User: My target is a bacterial plasmid stabilization protein: MYKIFPYKKAVKYYESLDDKTAKRVNNAIEAISKNPFEGAHIKRLRGTHEGKYRYAVGDLRIVYRVNAEDKTILIEAIGPRGDIYK
The starting binder is a nanobody: QVQLVETGGGLVQPGGSLRLSCAASGFLLSLTNMGWARQVPGKGLEWVSRIDISDNTYYQDSVKGRFTISRDNAKSTVYLQMNSLKPEDTAVYYCAKVKVDDPGLWTLWGQGTQVTVSS

Folding the sequences together gives this model.
Amino acid sequence: MYKIFPYKKAVKYYESLDDKTAKRVNNAIEAISKNPFEGAHIKRLRGTHEGKYRYAVGDLRIVYRVNAEDKTILIEAIGPRGDIYK
Amino acid sequence: QVQLVETGGGLVQPGGSLRLSCAASGFLLSLTNMGWARQVPGKGLEWVSRIDISDNTYYQDSVKGRFTISRDNAKSTVYLQMNSLKPEDTAVYYCAKVKVDDPGLWTLWGQGTQVTVSS
Repeated sequence: MYKIFPYKKAVKYYESLDDKTAKRVNNAIEAISKNPFEGAHIKRLRGTHEGKYRYAVGDLRIVYRVNAEDKTILIEAIGPRGDIYK
Repeated sequence: QVQLVETGGGLVQPGGSLRLSCAASGFLLSLTNMGWARQVPGKGLEWVSRIDISDNTYYQDSVKGRFTISRDNAKSTVYLQMNSLKPEDTAVYYCAKVKVDDPGLWTLWGQGTQVTVSS
């Protein structure tokens, strides 16, 4: 499994979530840690976000980067899909 | 359910050691700042130690060099290794979540574990 390292702003958003939504995000981050590259909810980003991935959780997105050498995942942002790519 | 449960307290002689555990459930420890605080008899609640999401650790002066905070995110557990215990360390020890953007704001407390240091 990959180790998770979050940005502070991702943690701040996570802390704002109600219990039901946080549980869905918990499950998503566990799934990312097991296979960060492929899955129905995972999409590789392009353009200004090249090299990043997103995991979809309903209207939320988890944006992350993978360091394969260190087996680590940097969670860059968690937020609504309309805001997360700005 | 979101929950913290402390274990590992007990009676120990001065100079002894204890390791406290704080089992976390309902949230990801890797996304959470955590801390230990203690309620000393006849005094208020005081902070003991804190660990942030980058694994930086912080200690109050009276425990530096004797206590070590750590965590195992895969086991969802925070630890406090307490060495060279003194009677002044006698307290109920609590773990808590600490807000990432306000390290003075401690939320979601466990029920505590008693540590008694006595001859």
Where do they meet?

Model: The site combines target helix residues, including V11, K12, Y14, E15, N26 and I29, with strand residues such as P6. The nanobody reaches it through G26, L28 and L31 in CDR1, I53 in CDR2, and V100 and D101 in CDR3. Numbering is sequential along each chain, with no antibody scheme. All structures and outcomes here are computed predictions, not measurements.

User: What does F27->I/L28->V do?

Model: Binder F27 only grazes target Y14 and N26, while L28 packs against target N26 and I29 and makes a backbone hydrogen bond to Y14. The variant is predicted to bind worse than the start. No reliable pose emerges, and this pairing cannot show which substitution is responsible.

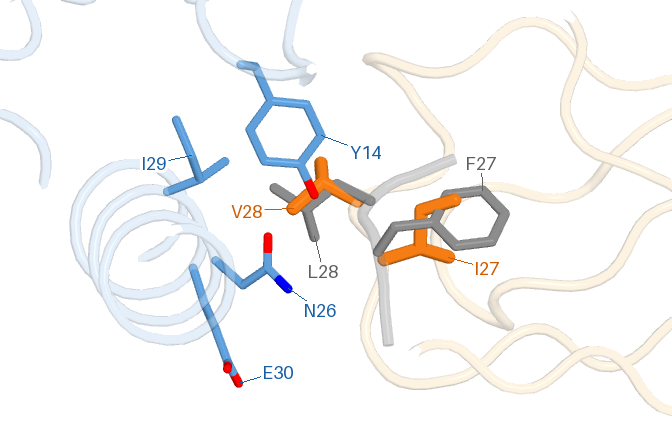
F27->I/L28->V near target Y14, N26 and I29, with old side chains gray, new ones orange and target residues blue. Dashes in these pictures mark polar contacts in a single prediction; the discussion ignores those that don't recur across predictions.

User: And I53->T/K99->L?

Model: Binder I53 rests on target P6 and V11, and K99 in CDR3 brushes target E15. The predicted effect is negative. The binding geometry is uncertain; losing either nonpolar surface or a positive charge near E15 could contribute.

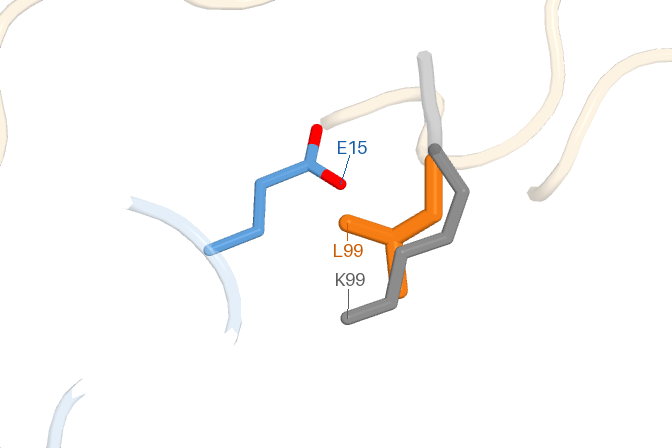
K99->L beside target E15, overlaid on the starting pose.

User: What about L31->P?

Model: Binder L31 lies against target P6 and Y14. Proline is predicted to be damaging. Its contacts cannot be assigned reliably, but it may restrict the CDR1 backbone while giving up leucine's reach.

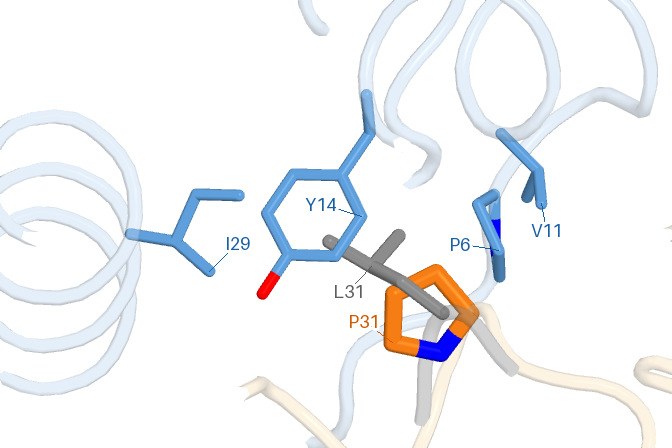
L31->P overlaid on the starting pose, near target P6, V11, Y14 and I29.

User: How does L31->I fare?

Model: This swaps the leucine on target P6 and Y14 for its isomer. The variant is predicted to bind worse, with no dependable pose. Isoleucine branches closer to the backbone, so shape probably matters here as well as hydrophobicity.

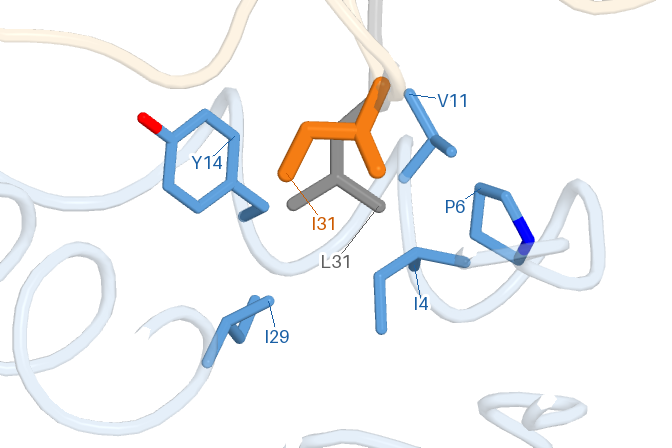
L31->I among target I4, P6, V11, Y14 and I29.

User: What happens with S30->N/V100->G?

Model: Binder S30 skims target I4 and P6. V100 packs against target K8, V11, K12 and E15, and its backbone hydrogen-bonds to E15. Together the substitutions have a negative predicted effect, leaving the pose unresolved. Glycine plausibly removes packing and loosens CDR3, although the asparagine could also contribute.

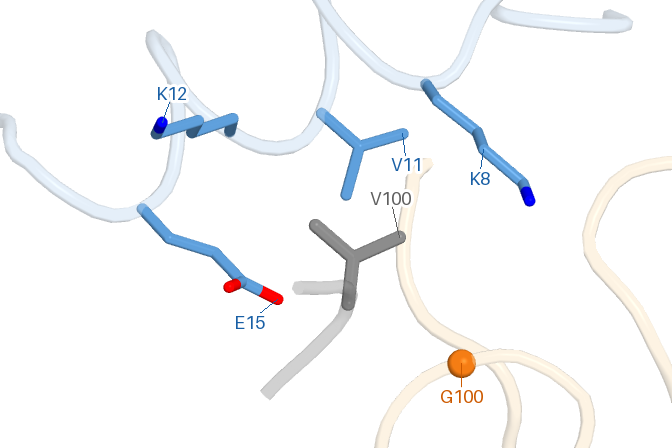
V100->G with target K8, V11, K12 and E15.

User: And K99->R?

Model: Binder K99 has only marginal contact with target E15. Arginine is predicted to be damaging. It keeps the positive charge, and without a trustworthy pose the contacts do not explain the result.

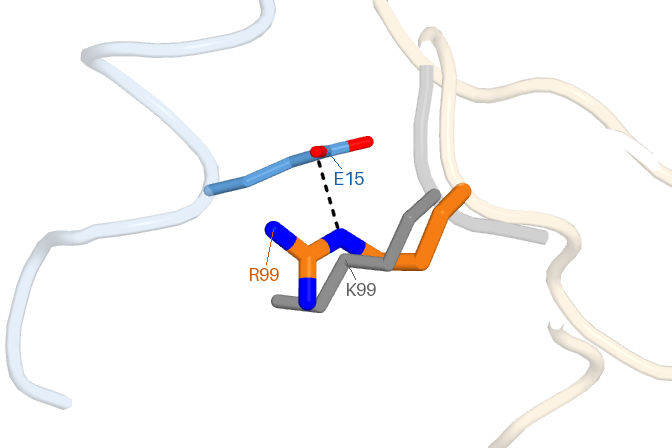
K99->R next to target E15.

User: What does G26->N do?

Model: The backbone of binder G26 hydrogen-bonds to target N26. This variant is predicted to bind worse. Its placement is uncertain, but the loop may need a backbone conformation that glycine adopts more easily.

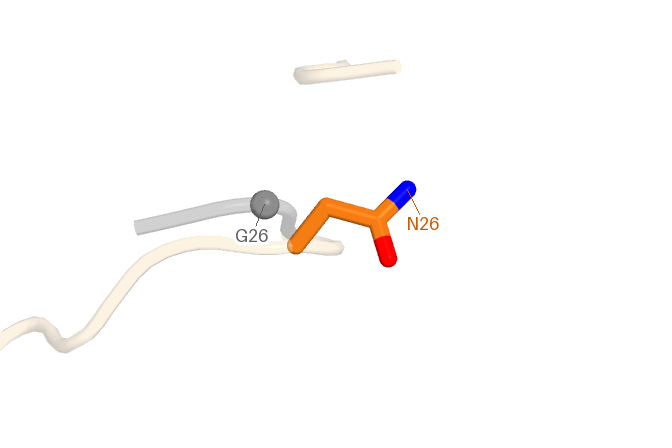
G26->N in the binder, seen close up.

User: How about D101->S?

Model: Binder D101 packs against target K12 and forms a salt bridge with it. Serine is predicted to be tolerated, with about the same outcome, so the start remains the current lead. S101 hydrogen-bonds to target E15 through both backbone and side chain, while the backbone bonds from binder G26 and L28 disappear. The new bonds may offset these losses and the missing salt bridge.

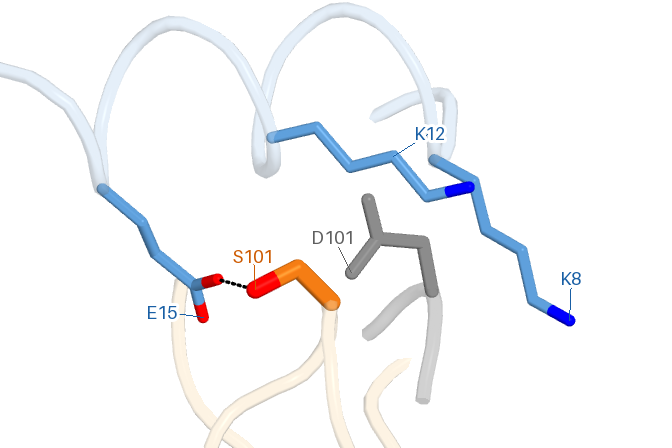
D101->S near target K8, K12 and E15.

User: What of V100->A?

Model: Binder V100 sits against target K8, V11, K12 and E15. The predicted effect of alanine is negative. No clear pose is available, but a lone methyl group probably covers too little of this helix face.

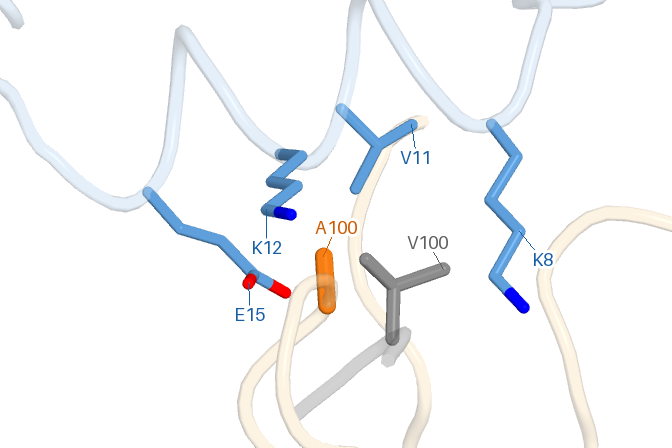
V100->A overlaid on the starting pose, with target K8, V11, K12 and E15.

User: And V100->P?

Model: Besides that packing, the valine supplies a backbone hydrogen bond to target E15. Proline is predicted to be damaging. The pose is uncertain, though proline lacks the amide hydrogen needed to donate such a bond, which is a plausible cause.

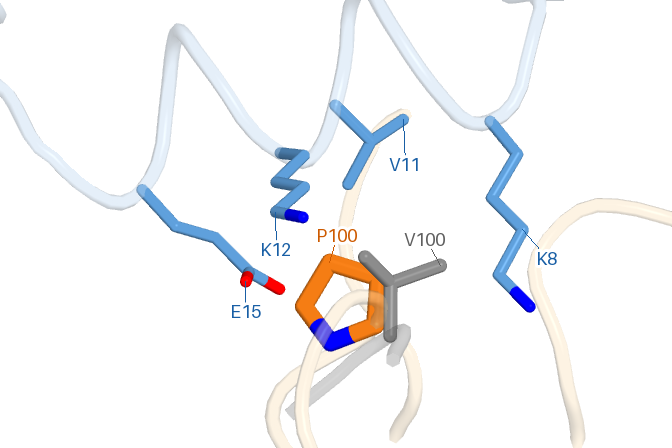
V100->P overlaid on the starting pose, beside target K8, V11, K12 and E15.

User: What does L28->V do alone?

Model: Binder L28 leans on target N26 and I29. The variant is predicted to bind worse, so this substitution is unfavorable even with binder F27 intact. There is no reliable pose, but valine may be too short to reach I29.

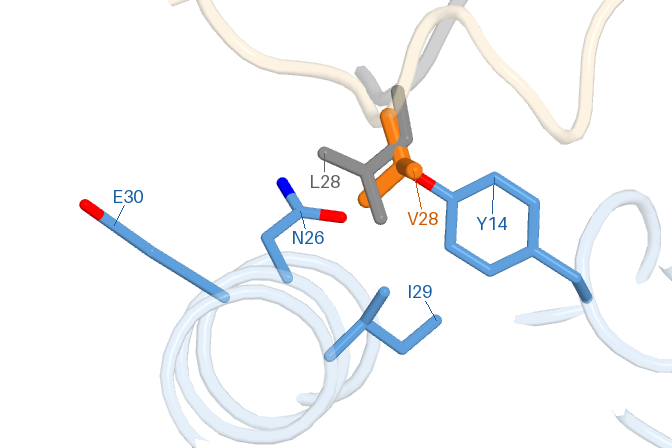
L28->V near target Y14, N26, I29 and E30.

User: How does L31->F fare?

Model: Binder L31 contacts target P6 and Y14. Phenylalanine is predicted to be advantageous, and this variant becomes the current lead. The ring keeps those partners and adds target A10, V11, I29, I75 and I78. Binder L28 also gains packing against target Y14, while binder I53 loses target P6. The larger, flat side chain appears to fill a hydrophobic pocket between the helices and strands that leucine only partly occupies.

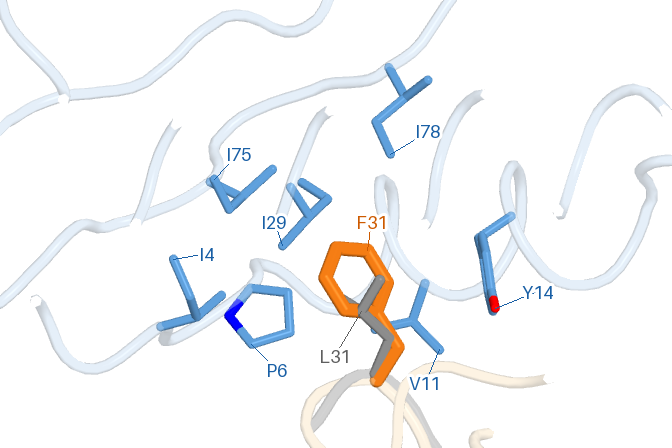
L31->F among target P6, V11, Y14, I29, I75 and I78.

User: What about L28->R on that background?

Model: Binder L28 now packs against target Y14, N26 and I29. With arginine, the design is predicted to bind far worse than the current lead. No dependable pose emerges; burying a charge against the tyrosine ring and isoleucine is likely to be costly.

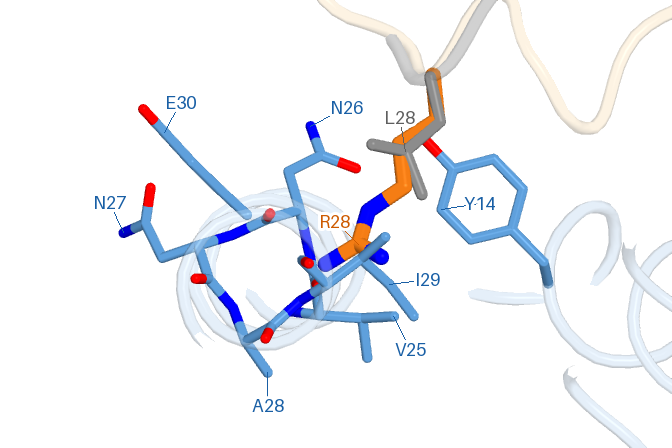
L28->R overlaid on the current lead's pose, near target Y14, N26, I29 and E30.

User: And I53->T/S54->D?

Model: In CDR2, I53 touches target V11, and S54 has no stable partner. The predicted effect is positive, and both substitutions join F31 in the current lead. T53 still packs against V11, while D54 forms a salt bridge with target K8. That charge pairing is a plausible reason, but neither substitution is tested alone, so the credit belongs to the pair.

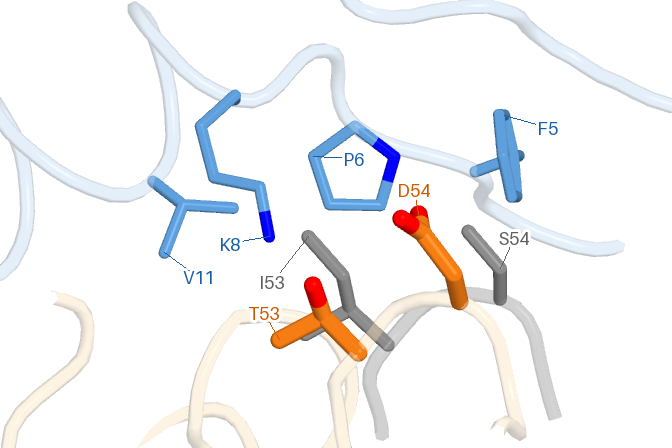
I53->T/S54->D with target F5, P6, K8 and V11.

User: What happens with F31->L now?

Model: Binder F31 occupies the pocket running from target P6 and Y14 to I75 and I78. Restoring leucine is predicted to be severely damaging. L31 reaches only P6 and Y14. Binder L28 loses its packing on target Y14, T53 shifts from target V11 to P6, and D54 loses target K8, although binder D55 gains a salt bridge with target K3. The ring therefore seems to hold neighboring contacts in place too.

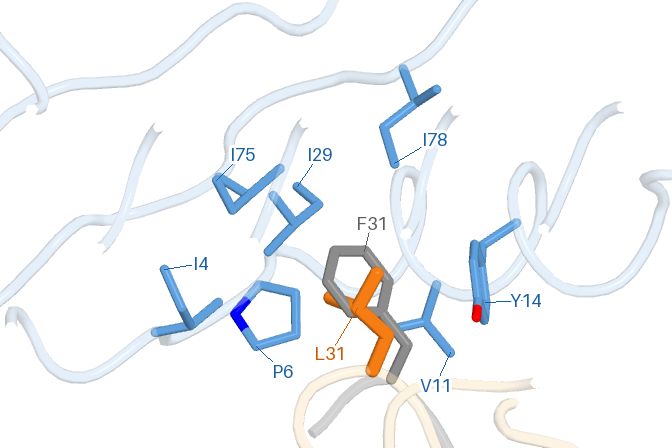
F31->L among target P6, V11, Y14, I29, I75 and I78.

User: How about V100->L?

Model: In the current lead, V100 rests on target V11 and E15. The leucine variant is predicted to bind worse. It keeps V11 and the backbone bond to E15, but its packing moves from E15 to target K12. Alongside the alanine and proline results, this suggests that valine's compact, branched shape suits the helix surface.

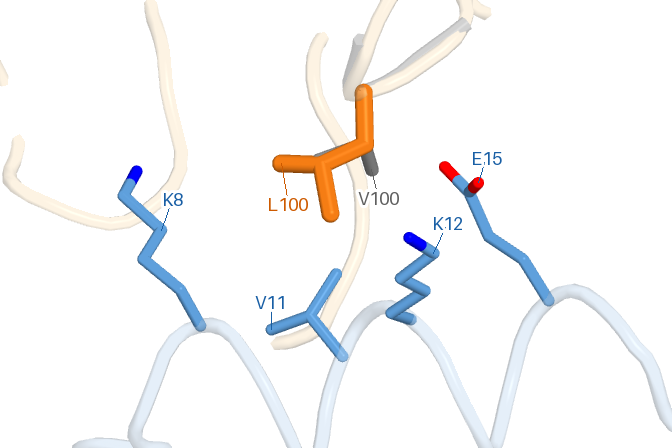
V100->L beside target K8, V11, K12 and E15.

User: What does T32->V do?

Model: Binder T32 in CDR1 lightly touches target Y14. The predicted effect is negative. Valine has no persistent target contact, but so small a change explains little; the threonine hydroxyl might help support the loop.

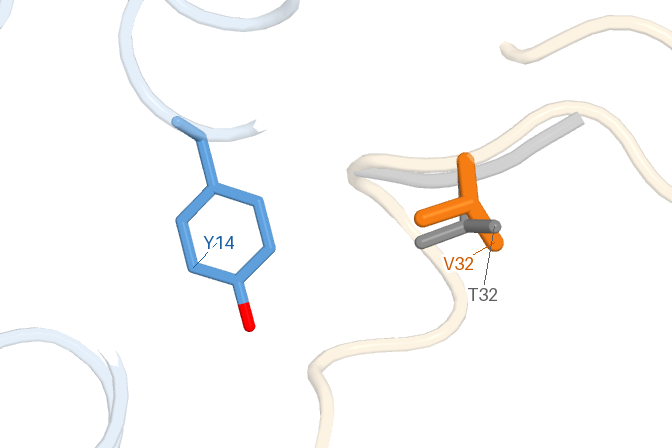
T32->V next to target Y14.

User: And S30->A?

Model: Binder S30 grazes target I4 and P6. This variant is predicted to bind better and becomes the current lead. A30 touches the same residues just as lightly, so contacts do not account for the gain. Removing a hydroxyl beside nonpolar residues may help.

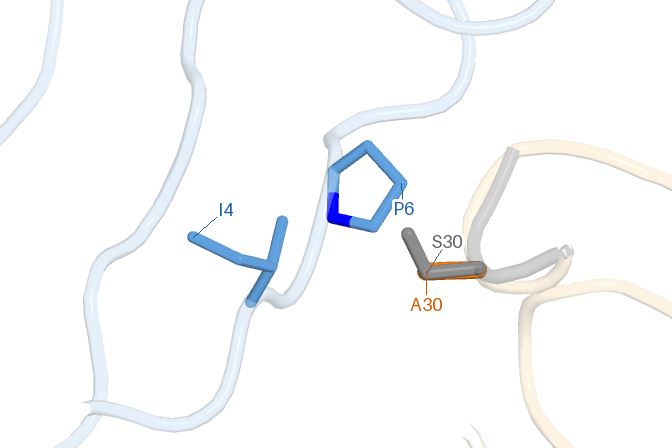
S30->A near target I4 and P6.

User: What about L28->W?

Model: Binder L28 packs against target Y14, N26 and I29, with its backbone bonded to Y14. Tryptophan is predicted to be damaging. It retains that bond and the N26 and I29 packing, reaches target I4 and E30, and hydrogen-bonds to the N26 backbone; binder F31 also gains I4. However, position 28 no longer packs on Y14. Leucine's fit probably matters more than the extra contacts.

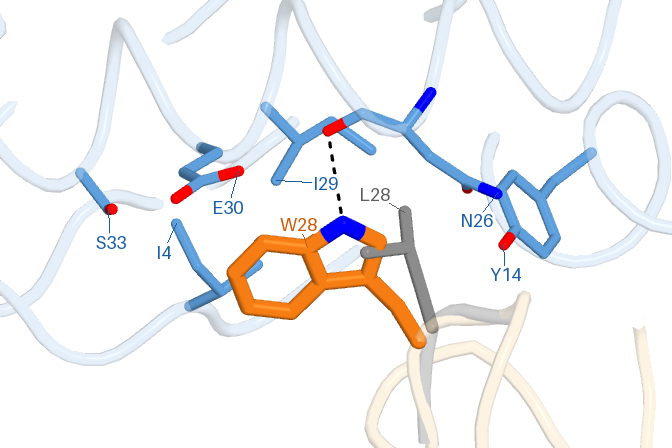
L28->W among target I4, Y14, N26, I29 and E30.

User: Which design comes out best overall?

Model: The one carrying S30->A/L31->F/I53->T/S54->D is predicted to bind far better than the start, with a confidently modelled interface.
Its sequence is: QVQLVETGGGLVQPGGSLRLSCAASGFLLAFTNMGWARQVPGKGLEWVSRIDTDDNTYYQDSVKGRFTISRDNAKSTVYLQMNSLKPEDTAVYYCAKVKVDDPGLWTLWGQGTQVTVSS

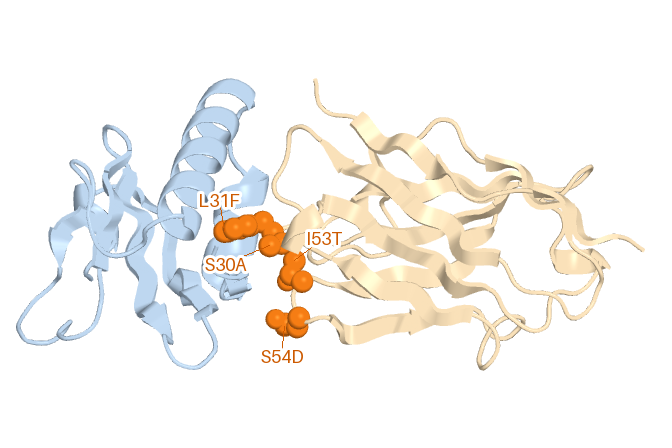
The whole final complex, with the target pale blue, the binder pale orange and side chains that differ from the start as orange spheres.

User: What does this target want from a binder?

Model: The predictions favor a hydrophobic anchor in CDR1: phenylalanine at 31 in the pocket formed by target P6, A10, V11, Y14, I29, I75 and I78, with leucine at 28 against target Y14, N26 and I29. Nearby, they prefer glycine at 26, alanine at 30 and threonine at 32.

In CDR2, they favor T53 and D54 together, meeting target V11 and K8. In CDR3, valine at 100 covers target V11 and bonds through its backbone to E15. In the final model, binder K99 and D101 form salt bridges with target E15 and K12 respectively, although serine at 101 is tolerated in the starting background.

The predictions disfavor leucine, isoleucine or proline at binder position 31, a shorter, charged or much bulkier residue at 28, arginine at 99, and alanine, proline or leucine at 100.